A tryptophan sits among the helices of this binding site, in a stretch rich in leucines and bordered by charged side chains. It belongs to the target, a bacterial winged helix-turn-helix transcriptional regulator.

Target sequence: MPFDVLAEPVRRQILDLLRERPRMVGELTETLGLSQPGTSKHLRVLRDAGLVRVRRDAQRRWYELNPEPLRHIDEWLTPYRWMWDSRLDALERHLDTMPDEPEHSGDDQRDPHE

The starting design was a 63-residue minibinder with two helices: SNFLKRALYKAIARIRELKREADRSRDPVERVALDIEIFEAFEVIDVLVRMLKEEEEEEEAGQ

Predicted complex (target, then binder):
């Protein structure tokens, strides 16, 4: 599932950095405060998912964002965004109808403000 | 409890804020990342709703 790959916050941070410009693993490692093996592992997961590409320039490896799968995921999520609104509205309406217990409304001179 | 209701209102407000940010973004990378955060926040909401329902059932059984 593409959500499994993107559920890791570090991988989202990598994608955000690559959105700005291509970068080498050393820069990503320093920016993210990770070990280089840890950074390389995340990049491999992202590359295997098609979310990053590697470009070789002499002996340097530049990682760059491949936005195409993300555009597809973004389009796929559009109808679910409507469902999220409906679910939140229903939940909020339910909470609004629940009576509050008067646990904090004893003989206090400061009334709750509606 | 009143604490669970407040936690749920805060979680709803958080998701709505994330969604507004996603709706403003022209970058599909940012939008998908925000949508993932929203999905994770709904998992928290599911837990809180279950806890609230269990409290309601205990109150009904105690009546």
């Amino acid at each position: 599932m593409p959500f499994d790959v993107l559920a890791e916050p570090v991988r989202r941070q990598i994608l955000d950095l690559l959105r700005e410009r291509p970068r080498m693993v050393g820069e990503l490692t320093e920016t993210l405060g990770l070990s280089q093996p840890g950074t390389s592992k995340h990049l491999r997961v992202l590359r295997d998912a098609g979310l990053v590409r590697v470009r070789r320039d002499a002996q340097r490896r530049w990682y760059e964002l491949n936005p195409e799968p993300l555009r597809h995921i973004d389009e796929w999520l559009t109808p679910y965004r409507w469902m999220w609104d409906s679910r939140l509205d229903a939940l909020e309406r339910h909470l609004d109808t629940m009576p509050d217990e008067p646990e904090h409304s004893g003989d206090d001179q400061r009334d709750p403000h509606e | 409890s009143n604490f669970l209701k407040r936690a749920l209102y805060k979680a709803i407000a958080r998701i709505r804020e994330l969604k507004r940010e996603a709706d403003r973004s022209r970058d599909p990378v940012e939008r998908v990342a925000l949508d993932i955060e929203i999905f994770e926040a709904f998992e928290v909401i599911d837990v809180l709703v279950r806890m609230l329902k269990e409290e309601e059932e205990e109150e009904e059984a105690g009546q």

All structures here were computed, and the effect of each change on binding was estimated from those models rather than measured. Each round made substitutions in the binder, working from the best design so far.

Round 1 put leucine in place of Ile36 and phenylalanine in place of Leu52, and was predicted to be neutral. Both second-helix positions stayed hydrophobic and kept their target partners, Phe3 and Leu6 for the former and Met98 for the latter. Leu36 also reached the target's Arg12.

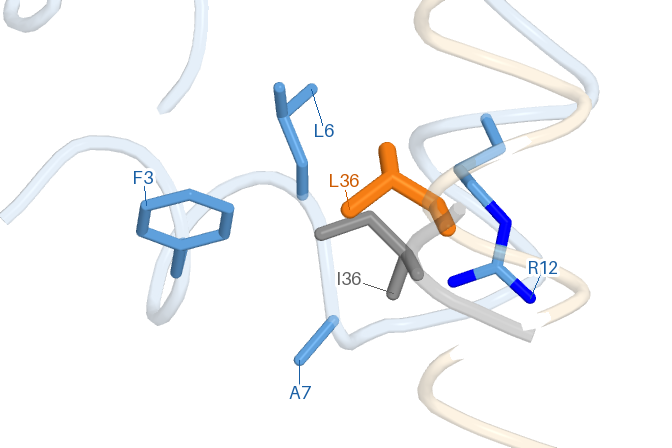
Leucine (orange) in place of Ile36 (gray), with target residues Phe3, Leu6, Ala7 and Arg12 in blue. The close-ups each come from a single predicted structure, whose polar contacts are dashed; the text follows the consensus of the predictions, so the two can differ.

With glutamate in place of Asp27 and aspartate in place of Glu40, round 2 ranked about level with the start, which was retained. The binder's loop gave up a salt bridge to the target's Arg19, while its Phe39 gained contact with the target's Tyr80, perhaps compensating.

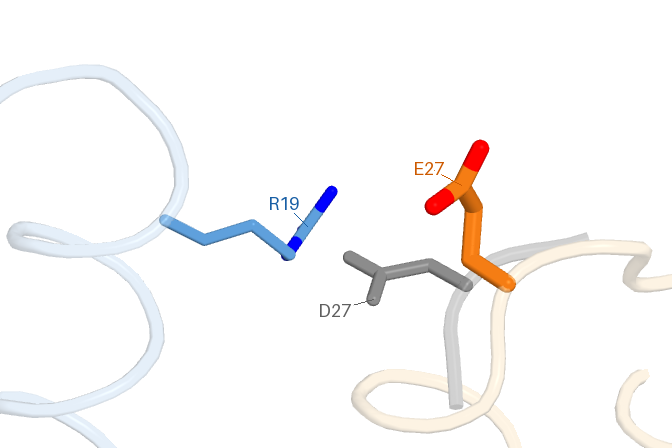
Glutamate in place of Asp27, beside the target's Arg19.

Round 3 brought glutamate in place of Asn2, leucine in place of Ala33 and glutamine in place of Glu56, and outperformed the start in silico. Alanine had only grazed the target's Arg12, whereas leucine lay against Arg12, Leu15 and Asp16. The other new side chains made little contact, so better packing was the likeliest cause. All three were carried forward.

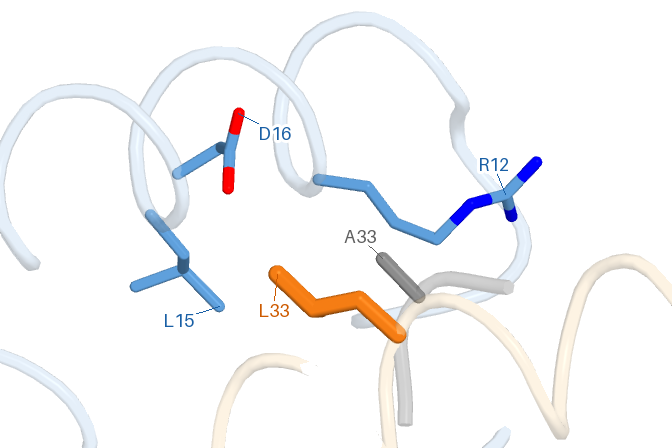
Leucine in place of Ala33, with the target's Arg12, Leu15 and Asp16.

Aspartate in place of Glu30, lysine in place of Arg31 and isoleucine in place of Leu52 ranked lower in round 4. Lysine lost arginine's salt bridge to the target's Asp74, aspartate sat near the like-charged target Asp16, and isoleucine scarcely met the target's Met98. Preserving charge did not preserve geometry.

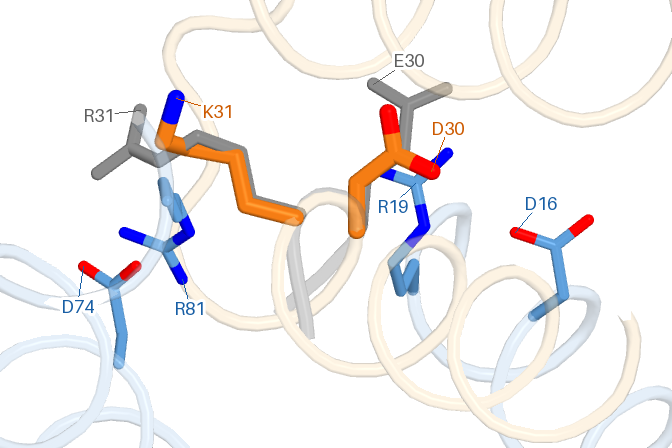
Lysine in place of Arg31 and aspartate in place of Glu30, with the target's Asp16, Arg19, Asp74 and Arg81.

Round 5, with valine in place of Ile15 and glutamate in place of Phe42, was expected to give a weaker binder. Valine still touched the target's Leu88, but glutamate lost the ring's packing against the target's Trp84, Arg87 and Leu88. A carboxylate probably suited this largely nonpolar surface poorly.

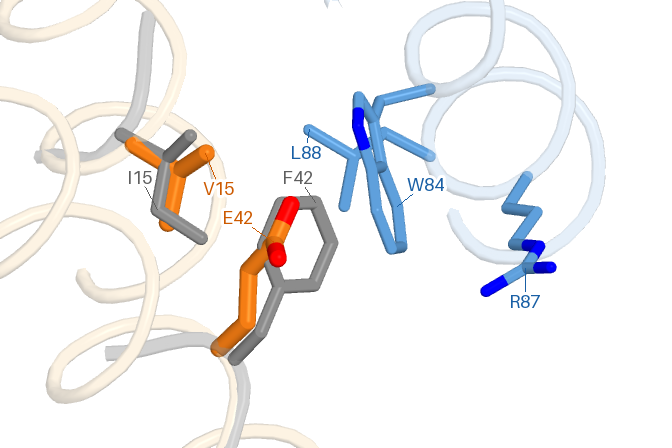
Glutamate in place of Phe42 and valine in place of Ile15, with the target's Trp84, Arg87 and Leu88.

In round 6, isoleucine in place of Val29, tryptophan in place of Glu37 and leucine in place of Phe42 underperformed in silico. Isoleucine kept valine's partners, and tryptophan added packing on the target's Pro9 and Arg12. Leucine, however, retained only the target's Trp84, suggesting that position 42 needed size as well as hydrophobicity.

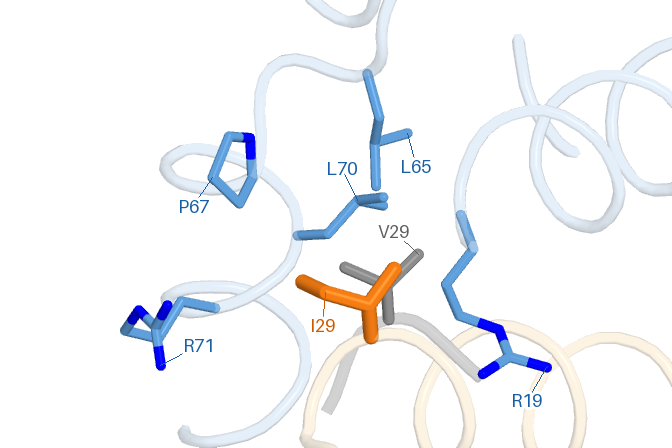
Isoleucine in place of Val29, with the target's Arg19, Leu65, Pro67 and Leu70.

Round 7 used glycine in place of Asp35 and glutamine in place of Glu40, a pair predicted to be beneficial. Glycine sacrificed packing and a salt bridge to the target's Arg81, but may have relieved repulsion from its Asp74. Glutamine traded a salt bridge with the target's Arg12 for hydrogen bonds to that residue and the backbone of Ala7. Both substitutions were kept, their separate effects unknown.

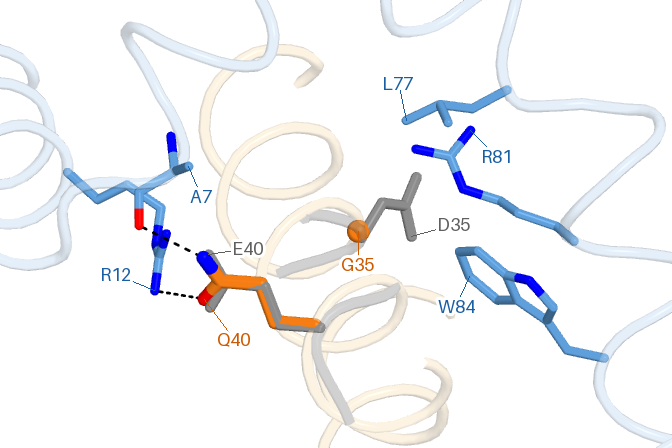
Glycine in place of Asp35 and glutamine in place of Glu40, with the target's Ala7, Arg12, Arg81 and Trp84.

Tyrosine in place of Arg16, lysine in place of Ile36 and leucine in place of Glu59 ranked lower in round 8. On the first helix, salt bridges to the target's Asp89 and Glu92 gave way to a hydrogen bond and packing with Glu92. Lysine brought charge against the target's nonpolar Phe3 and Leu6. Either could have hurt, while position 59 stayed off the interface.

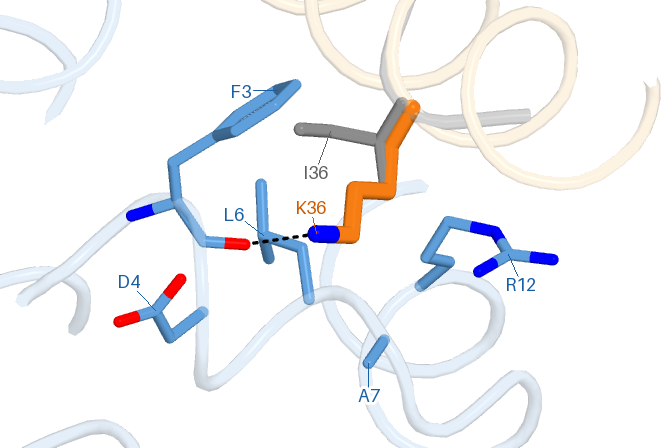
Lysine in place of Ile36, with the target's Phe3, Leu6, Ala7 and Arg12.

Round 9 combined proline in place of Asp27, leucine in place of Glu37 and alanine in place of Asp46, and was predicted to be strongly deleterious. The aspartates had formed salt bridges with the target's Arg19 and Arg87. Their loss may have mattered, but the new complex was too uncertain to interpret.

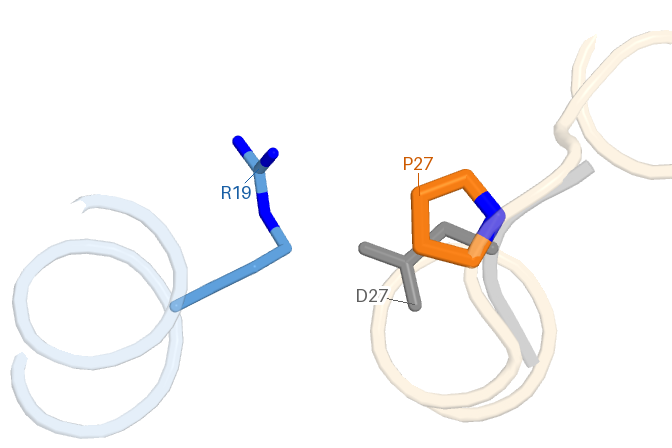
Proline in place of Asp27, with the target's Arg19.

Isoleucine in place of Leu8, tryptophan in place of Ile12 and aspartate in place of Glu30 underperformed in silico in round 10. Both first-helix substitutions touched more of the target's leucines, yet the binder's Tyr9 lost its hydrogen bond to the backbone of target Asp96. The bulky indole may have shifted the helix, and aspartate again sat near the target's Asp16.

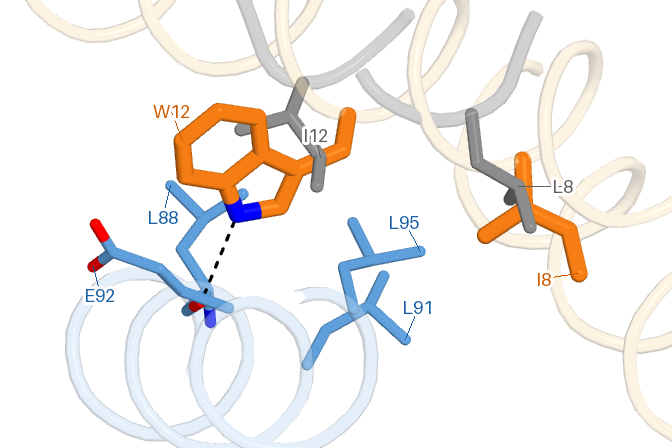
Tryptophan in place of Ile12 and isoleucine in place of Leu8, with the target's Leu88, Leu91, Glu92 and Leu95.

For round 11, leucine in place of Ile15, glutamine in place of Pro28 and asparagine in place of Ile45 were expected to weaken binding. Leucine stayed on the target's Leu88, but polar asparagine abandoned its Leu91. Glutamine hydrogen-bonded to the target's Asp74 while the binder's Arg31 lost its salt bridge there, possibly a poor exchange.

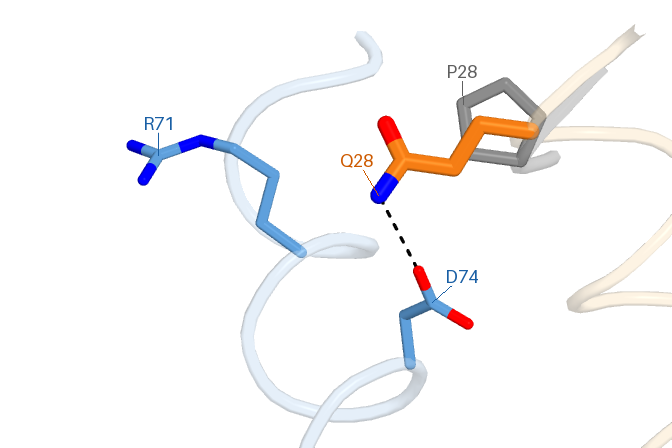
Glutamine in place of Pro28, with the target's Arg71 and Asp74.

Round 12 introduced isoleucine in place of Pro28, proline in place of Phe39 and arginine in place of Glu55, and ranked far lower. Phenylalanine had covered the target's Leu77, Tyr80 and Trp84; proline met only Trp84 and, lacking a backbone amide hydrogen, probably disturbed the second helix. Isoleucine added the target's Leu70, and arginine found no lasting partner.

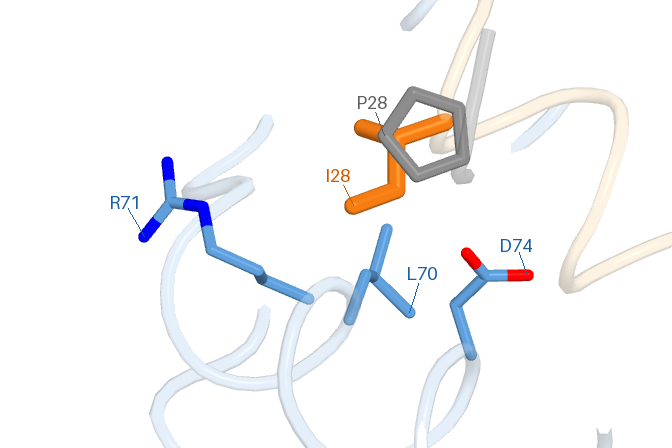
Isoleucine in place of Pro28, with the target's Leu70, Arg71 and Asp74.

Methionine in place of Lys19, arginine in place of Ala22 and threonine in place of Val29 ranked higher in round 13. Methionine gave up a salt bridge to the target's Asp85 but lay across its Arg81, Trp84 and Asp85. Arginine reached the target's Asp74 and Trp84 from a previously idle position, and the binder's Asp23 paired with target Arg81. These gains plausibly outweighed threonine's lost contact with target Pro67, and all three substitutions were kept.

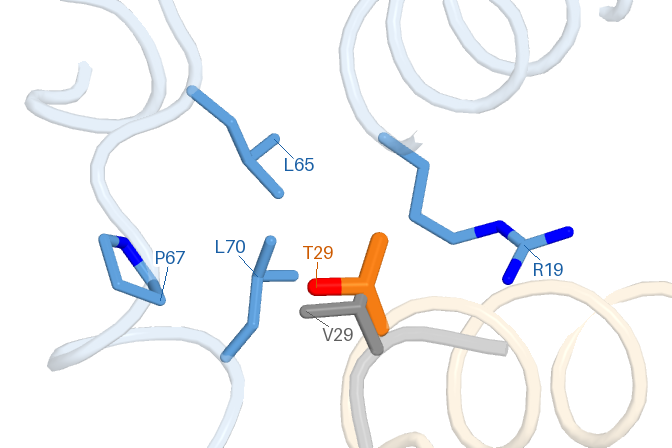
Threonine in place of Val29, with the target's Arg19, Leu65, Pro67 and Leu70.

Round 14 tried serine in place of Thr29 and valine in place of Ile45, with a neutral predicted effect. The smaller side chains let go of the target's Leu65 and only brushed its Leu91, so modest trimming seemed tolerable there. The best design so far stayed unchanged.

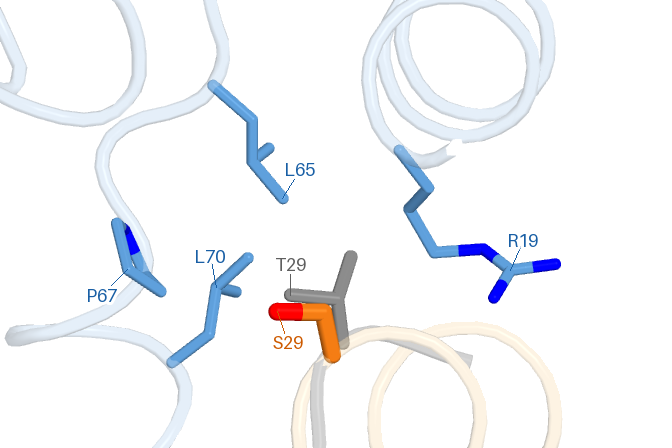
Serine in place of Thr29, with the target's Arg19, Leu65, Pro67 and Leu70.

With valine in place of Phe39, tryptophan in place of Gln40 and glutamine in place of Phe42, round 15 was expected to yield a much weaker binder. Of the broad target surface the two rings had covered, their replacements reached only Trp84. Position 40 also lost its hydrogen bonds, probably compounding the damage.

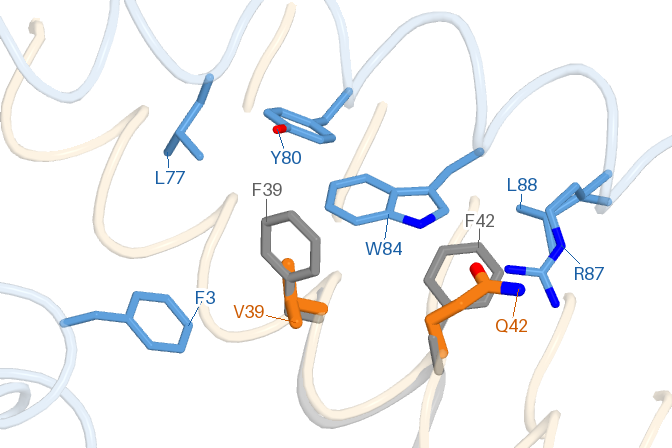
Valine in place of Phe39 and glutamine in place of Phe42, with the target's Phe3, Tyr80, Trp84 and Leu88.

In round 16, valine in place of Arg31, glutamate in place of Asp46 and phenylalanine in place of Gln56 underperformed heavily in silico. Binder positions 22 and 31 both lost salt bridges to the target's Asp74, and glutamate failed to keep aspartate's link to target Arg87. New phenylalanine packing on target Pro102 apparently could not compensate.

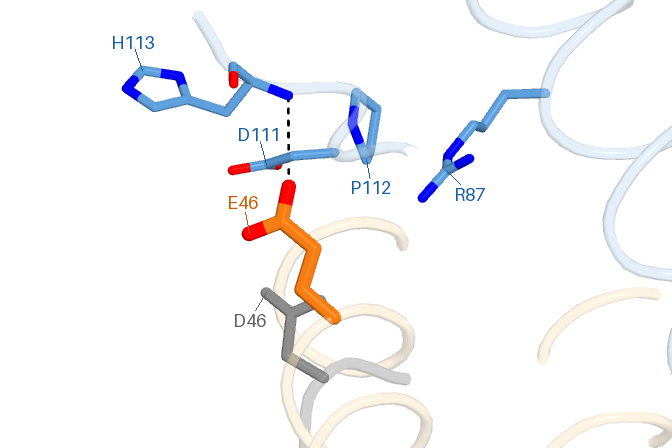
Glutamate in place of Asp46, with the target's Arg87, Asp111, Pro112 and His113.

Round 17 paired tryptophan in place of Ile12 with arginine in place of Leu33, and ranked far lower. Arginine gained a salt bridge to the target's Asp16 but left its Leu15. The binder's Tyr9 again lost its hydrogen bond to the target backbone, and its Arg16 lost the salt bridge to target Glu92, consistent with crowding by tryptophan.

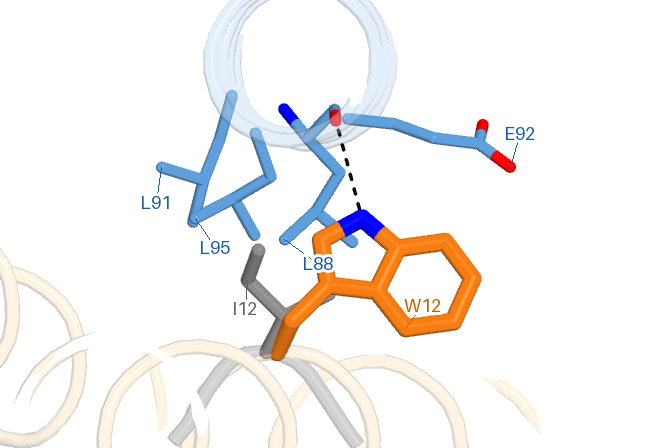
Tryptophan in place of Ile12, with the target's Leu88, Leu91, Glu92 and Leu95.

Lysine in place of Ile15, leucine in place of Asp23 and valine in place of Gln40 were predicted to be highly deleterious in round 18. The original residues had packed against the target's Leu88, paired with its Arg81 and hydrogen-bonded to its Ala7 and Arg12. The variant could not be placed reliably, leaving the cause unresolved.

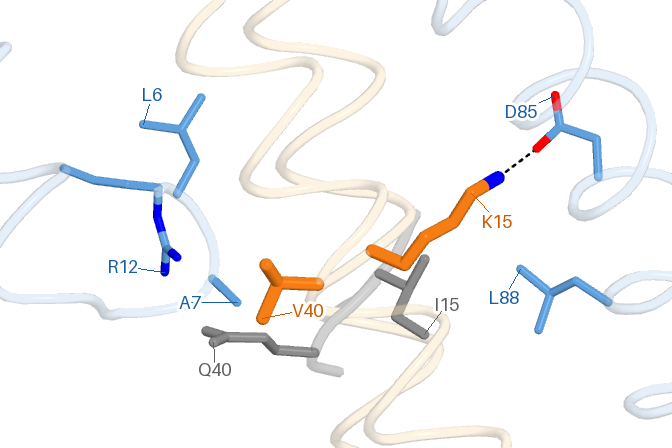
Lysine in place of Ile15 and valine in place of Gln40, with the target's Ala7, Arg12, Asp85 and Leu88.

The best design overall came from round 13, included the substitutions from rounds 3 and 7, and ranked far above the start, with a confidently modelled interface: SEFLKRALYKAIARIRELMRERDRSRDPTERVLLGIEIFQAFEVIDVLVRMLKEEQEEEEAGQ

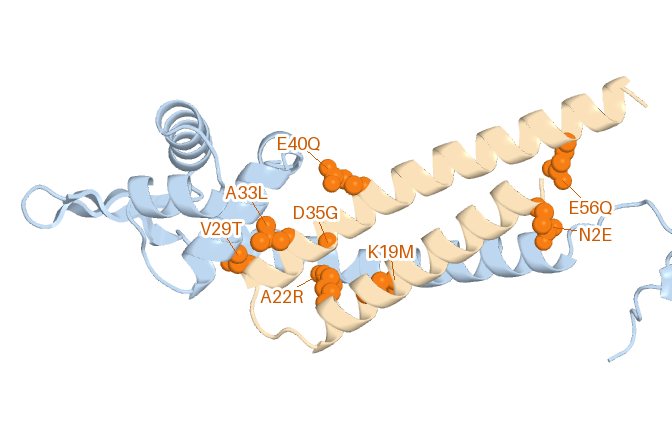
The final complex, with the target pale blue, the binder pale orange and side chains that differ from the start as orange spheres.

Because substitutions came in groups, lessons about single positions remain inferences. The predictions favor a hydrophobic core on the binder: phenylalanines at 39 and 42 around the target's Trp84, aliphatic side chains at 8, 12, 15 and 45 along its Leu88, Leu91 and Leu95, leucine at 33 against its Leu15, and isoleucine or leucine at 36 against its Phe3 and Leu6.

Around that core, they favor binder arginines at 22 and 31 for the target's Asp74 and at 16 for its Asp89 and Glu92, with binder Asp23, Glu30 and Asp46 facing target arginines. Methionine at 19, glycine at 35 and a hydrogen-bonding glutamine at 40 complete the preferred binder surface. The changes to avoid appear to be shrinking either phenylalanine, putting proline within the second helix, crowding position 12, adding charge to the hydrophobic contacts and assuming that a like-charged replacement will keep a salt bridge.